# Shaping an antibody against a DUF5405 protein

An arginine on a helix, with a histidine and a second arginine nearby, marks this site on a DUF5405 family protein from Enterobacterales. The site continues across neighboring strands. Every structure and change in binding described here is predicted, not measured.

Target: MRLDIDDRYAITRYKDDYVLNAITSGEHGEPRLAVLAIYQTRVELVSDLLNHATRRAGLADIPALIAETQRLAELCQRAFALPTL

Starting antibody Fv: VH: EVQLVESGGGLVQPGGSLRLSCAASGFTFSRRAMTWVRQAPGKGLEWIGYIDILNGETYYASWAKSRSTISRDTSKNTVYLQMGSLRAEDMAVYYCARHHEGVATYIDAWGQGTTVTVSS VL: AIRMTQSPSSFSASTGDRVTITCQASESIGDDLSWYQQKPGKAPKLLIYYANRLQSGVPSRFSGSGSGTDFTLTISSLQPEDFATYYCAQFDEFSSFRTVFGGGTKVEIK

H: and L: mark the antibody's heavy and light chains, each numbered sequentially. Unprefixed residues, including that arginine, R55, and histidine, H52, are the target's. Each step modifies the best design so far.

## Step 1: H:G102Y, L:G30L, L:F94V

Tighter or looser binding after these substitutions?

Prediction: much looser. Originally H:G102 in CDR-H3 skims L36, A37, Y39 and D48, L:G30 grazes R56, and L:F94 rests against H52 and R56. The variant cannot be placed reliably, so crowding at the former glycines is only a guess.

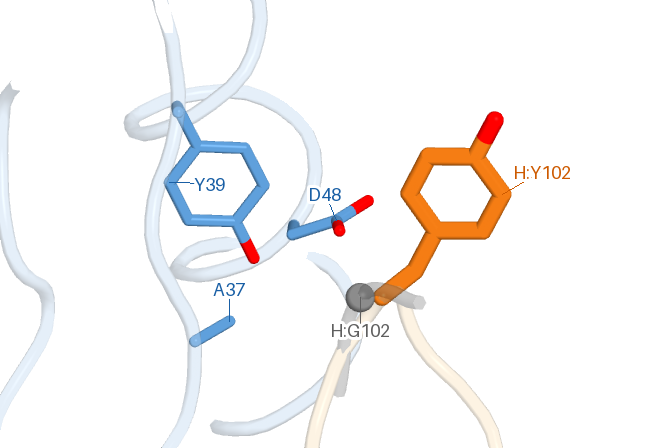
H:G102Y near A37, Y39 and D48, with the old side chain gray, the new orange and target residues blue. Here and below, any dashes link polar atoms that lie close in one sampled model; the discussion ignores those that don't recur across predictions.

## Step 2: H:V103D

Does H:V103D make the association less stable?

Prediction: yes, far less stable. The valine lies against D48 and H52, and its backbone hydrogen-bonds to D48. The aspartate's position is uncertain, but a negative charge beside D48 is plausibly repelled.

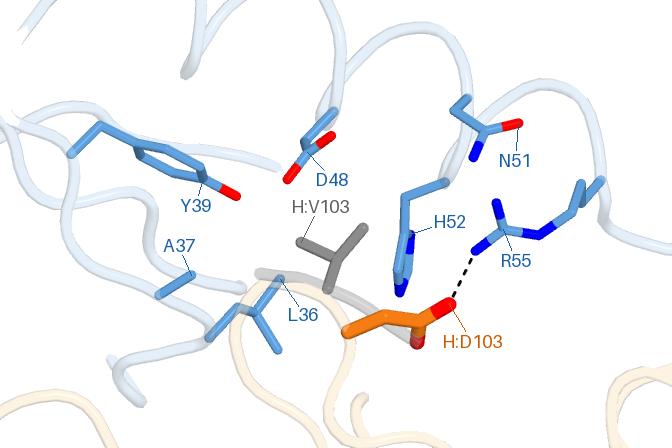
H:V103D with D48, H52 and surrounding target residues.

## Step 3: L:S28E

So if I introduce L:S28E, does binding go down?

Prediction: no, it holds about steady. Serine and glutamate alike only brush R56 from CDR-L1, and no salt bridge forms. The starting design stays.

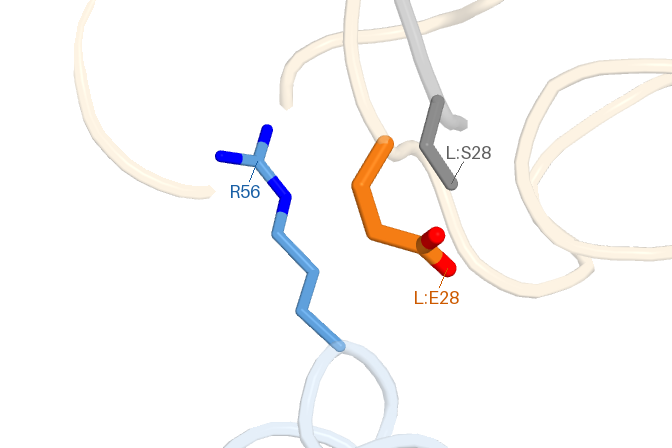
L:S28E beside R56.

## Step 4: H:G102I, L:I29T, L:Y50I

Tighter or looser with this trio?

Prediction: looser. The substitutions enlarge the CDR-H3 glycine, replace an isoleucine grazing R56 and remove a tyrosine lying against R55. Without a dependable model, none can be singled out.

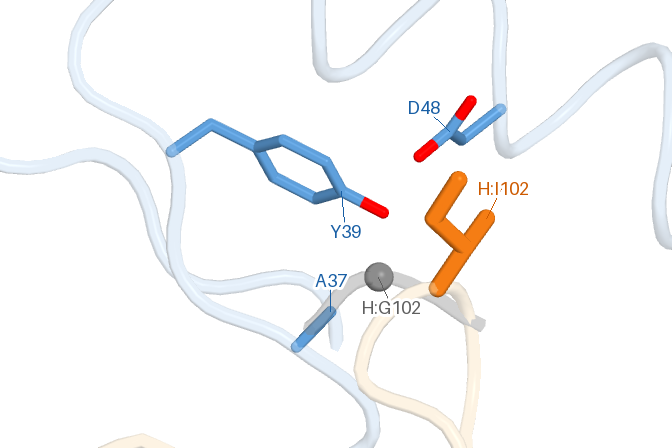
H:G102I near A37, Y39 and D48.

## Step 5: H:S30M, H:D52R, L:F94L

Do these substitutions destabilize the association?

Prediction: no, it becomes more stable, and all three carry forward. Serine only grazed I38, whereas H:M30 reaches Y14. In CDR-H2, H:R52 keeps the aspartate's V35 contact and adds a hydrogen bond to the L36 backbone. L:L94 gives up the phenylalanine's hold on H52 and R56, while L:E93 switches its salt bridge from R55 to R56. The new heavy-chain contacts may explain the gain, though neither is isolated.

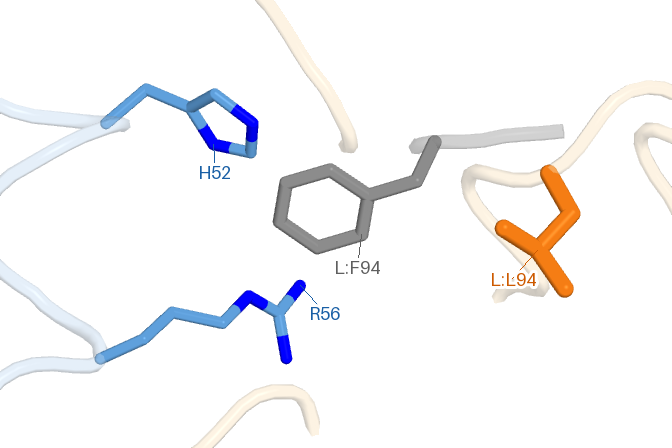
L:F94L near H52 and R56.

## Step 6: H:R52W

If I introduce H:R52W, does binding go down?

Prediction: yes, it drops. Tryptophan spreads over V35, L36, A37 and I38 but loses the hydrogen bond to L36. That bond seems worth more than extra nonpolar contact.

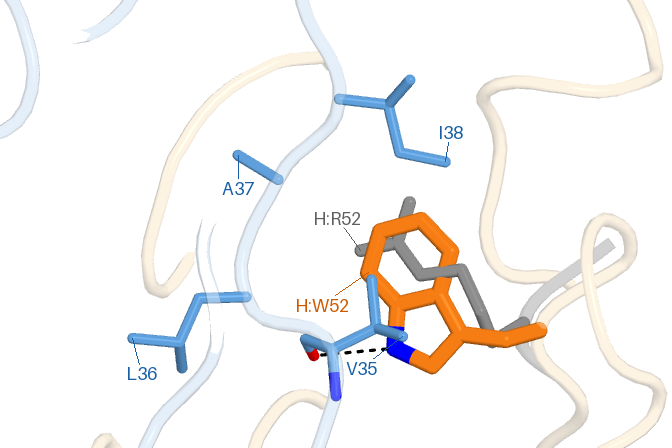
H:R52W along V35, L36, A37 and I38.

## Step 7: H:A104R

Tighter or looser after H:A104R?

Prediction: tighter, and the arginine is kept. Alanine made only glancing contact with H52 and R55; arginine lies against R55 despite their like charges. H:V103 regains contact with D48 and L:L94 meets H52, while L:D31 and L:Y50 stop pressing against R55. Arginines can stack, but these contacts do not clearly explain the gain.

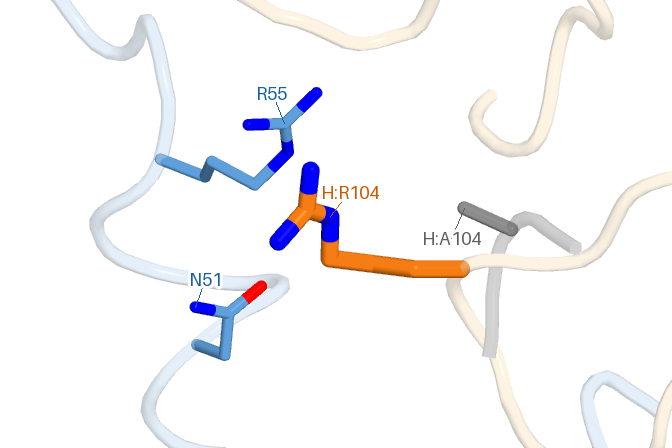
H:A104R near N51 and R55, with the old binder laid onto the new pose.

## Step 8: H:M30W, H:G102F

Does this pair make the association less stable?

Prediction: yes, much less. Tryptophan keeps methionine's Y14 contact and adds D17 and I38, while phenylalanine presses on Y39 and D48, which glycine only skimmed. Added contact does not explain a loss, but every design enlarging H:G102 has fared worse, suggesting little room there.

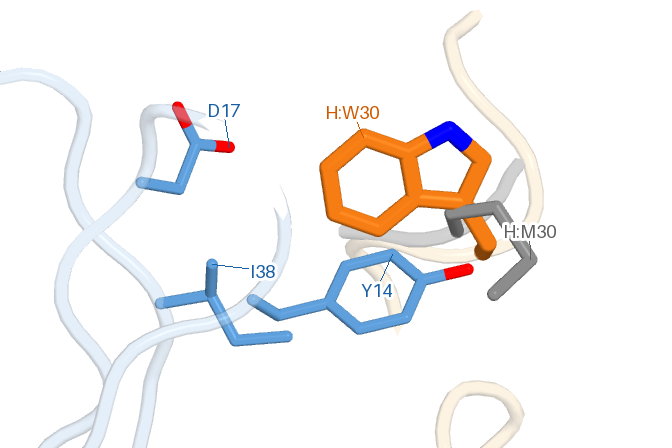
H:M30W with Y14, D17 and I38.

## Step 9: H:T105S, L:E93Y

So if I introduce these two, does binding fall?

Prediction: no, it rises, and both carry forward. In CDR-L3, L:Y93 preserves the glutamate's backbone hydrogen bond to H52, and also lies against R55 and hydrogen-bonds to it. Aromatic rings suit arginine's flat, charged end. Neither H:T105 nor H:S105 steadily touches the target, so tyrosine is the likelier contributor, though it is not tested alone.

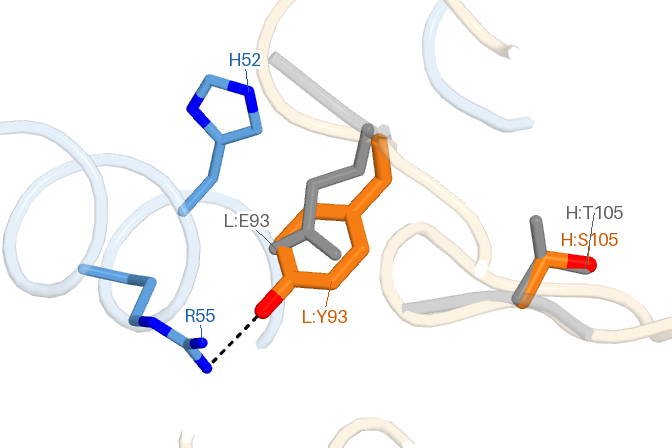
L:E93Y and H:T105S, with H52 and R55.

## Step 10: H:L54W, L:G30W

Tighter or looser with two tryptophans?

Prediction: looser. H:L54 nestles among Y14, V19 and I38; tryptophan keeps I38 but swaps the others for V35 and A37. H:M30 loses Y14, and H:R52 loses V35 and its L36 bond. L:W30 reaches R55, which glycine did not, but apparently cannot offset the disruption along the strands.

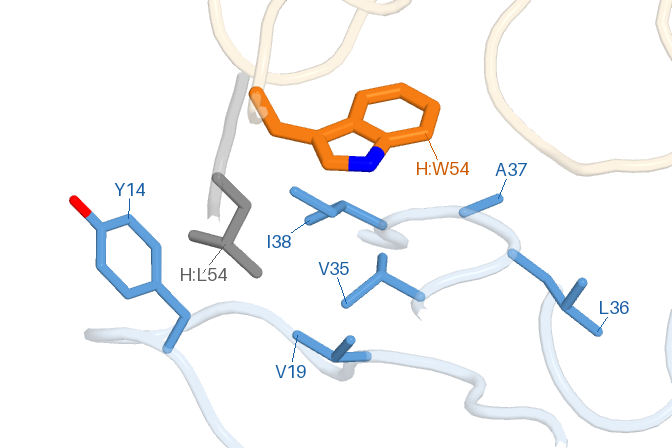
H:L54W among Y14, V19 and V35 through I38.

## Step 11: H:L54F, H:N55I, L:D32R

Is the association less stable after these changes?

Prediction: yes, far less, with no trustworthy structure. The substitutions replace the leucine against Y14, V19 and I38, an asparagine grazing L33 and V35, and an aspartate salt-bridged to R55. Reversing that charge is one plausible cause.

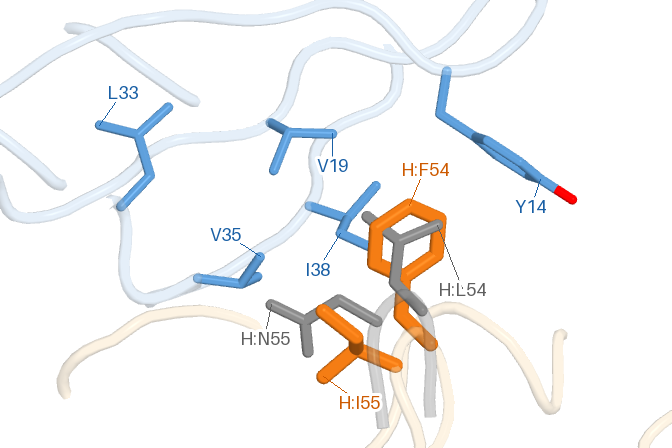
H:L54F and H:N55I with Y14, V19, L33, V35 and I38.

## Step 12: H:M30S, H:R52V

If I introduce this pair, does binding go down?

Prediction: yes, sharply. Serine gives up Y14, and valine touches V35 but loses the L36 bond. Across the interface, L:D32 loses its R55 salt bridge and L:Y93 both hydrogen bonds, hinting that the strand contacts help position the light chain.

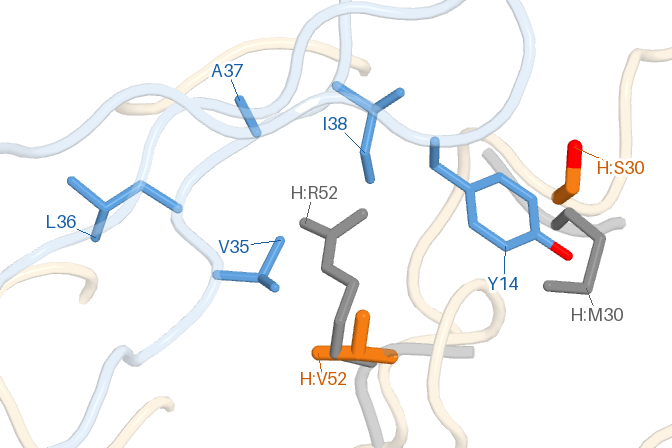
H:R52V and H:M30S with Y14 and V35 through I38.

## Step 13: H:M30E, H:E57Q

Tighter or looser after these two?

Prediction: neither, really. Glutamate maintains methionine's Y14 contact. H:Q57 trades a salt bridge with R32 for hydrogen bonds to the L33 and V35 backbone, perhaps an even exchange. Neither is kept.

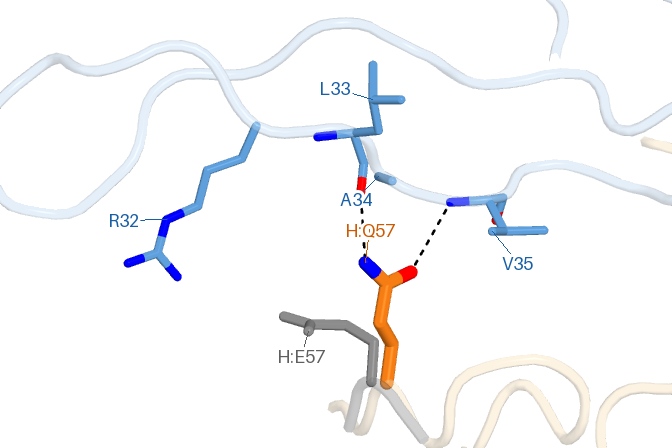
H:E57Q beside R32, L33, A34 and V35.

## Step 14: H:R31I, H:R52L

Does this pair destabilize the association?

Prediction: yes, greatly. H:R31 forms a salt bridge with D17 and touches Q40, while H:R52 bonds to the L36 backbone. The new arrangement is uncertain, but neither hydrocarbon side chain could supply those polar links.

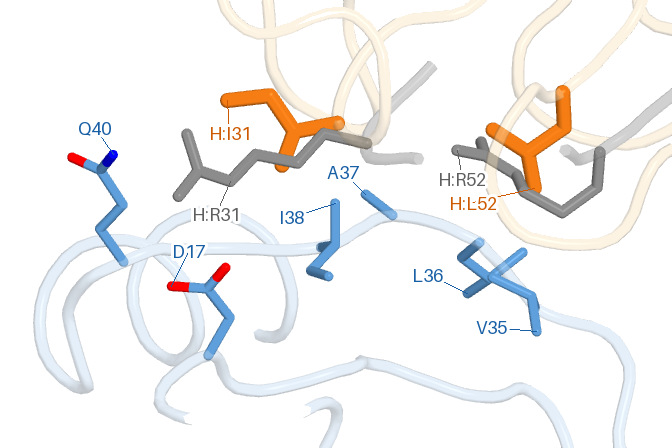
H:R31I and H:R52L with D17, V35 through I38, and Q40.

## Step 15: L:L94F

So if I restore L:F94, does binding go down?

Prediction: no, it stays about level. By now leucine touches H52, R55 and R56, and phenylalanine does the same. Either seems to fit, and leucine stays.

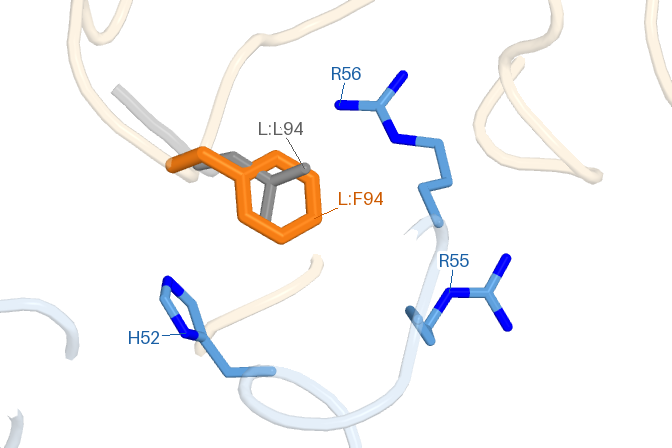
L:L94F against H52, R55 and R56.

## Step 16: H:R104I, L:L94P

Tighter or looser after this pair?

Prediction: much looser. Isoleucine removes the like charge near R55 and touches H52 and R55, but proline leaves the helix for A22 and T24. The L:D32 salt bridge and both L:Y93 hydrogen bonds vanish. Proline may distort CDR-L3, though either substitution could be responsible.

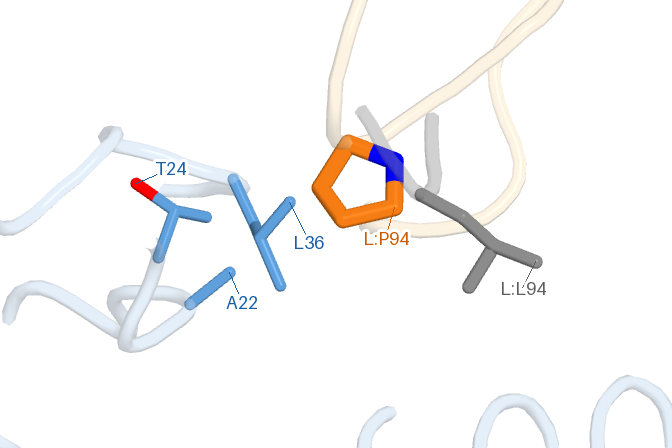
L:L94P with A22, T24 and L36, the old binder laid onto the new pose.

## Step 17: H:V103F, L:G30W, L:L94Y

Do these aromatics make the association less stable?

Prediction: yes, it becomes less stable. Compared with valine, H:F103 extends to Y9, L20 and L49. L:W30 only grazes R55, and L:Y94 leaves R55 while hydrogen-bonding to R56. Again the L:D32 salt bridge and L:Y93 hydrogen bonds disappear, probably outweighing the additions.

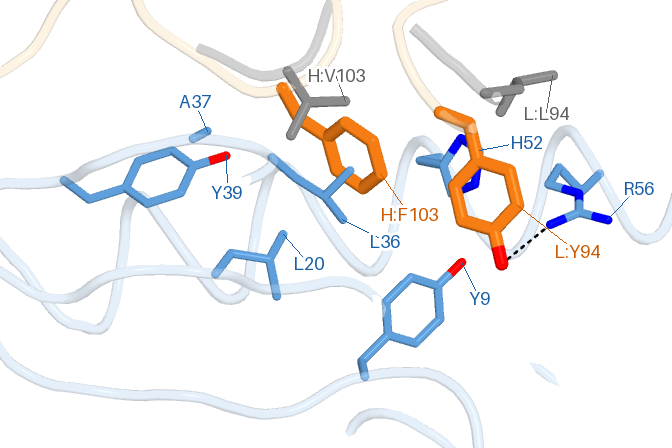
H:V103F and L:L94Y with Y9, L20, H52, R56 and nearby target residues.

## The resulting design

The best design overall comes from step 9 and carries H:S30M, H:D52R, H:A104R, H:T105S, L:E93Y and L:F94L. It is predicted to bind far better than the start, with a confidently modelled interface.

Final sequence: VH: EVQLVESGGGLVQPGGSLRLSCAASGFTFMRRAMTWVRQAPGKGLEWIGYIRILNGETYYASWAKSRSTISRDTSKNTVYLQMGSLRAEDMAVYYCARHHEGVRSYIDAWGQGTTVTVSS VL: AIRMTQSPSSFSASTGDRVTITCQASESIGDDLSWYQQKPGKAPKLLIYYANRLQSGVPSRFSGSGSGTDFTLTISSLQPEDFATYYCAQFDYLSSFRTVFGGGTKVEIK

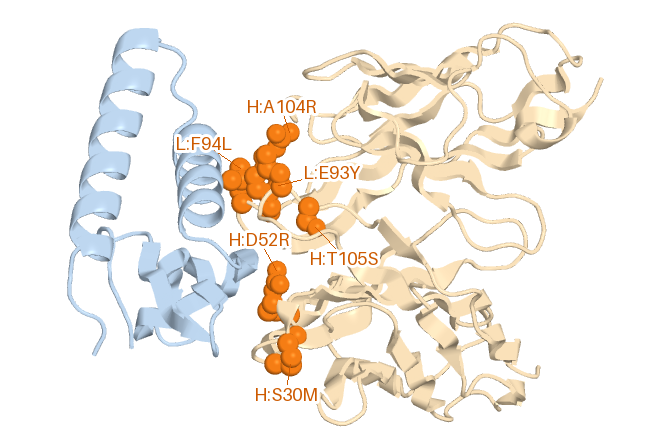
The final complex, target pale blue and binder pale orange, with side chains that differ from the start as orange spheres.

## What this target wants

At the helix, the predictions favor surrounding R55 with acidic L:D32, aromatic L:Y93 and, despite its charge, H:R104. Leucine or phenylalanine at L:94 covers H52, R55 and R56, while compact, nonpolar H:V103 sits against L36, D48 and H52.

Along the strands, they favor H:R52 bonding to the L36 backbone, H:L54 against Y14, V19 and I38, and H:R31 pairing with D17. A long, flexible side chain at H:30 reaches Y14, and H:57 appears to accept glutamate or glutamine.

They argue against aspartate at H:103 and nonpolar replacements for H:R52. Less certainly, since these came with other substitutions, they disfavor bulk at H:102, aromatics at H:54, a positive charge at L:32 and proline at L:94. Extra contact tends not to pay when it costs an existing hydrogen bond or salt bridge.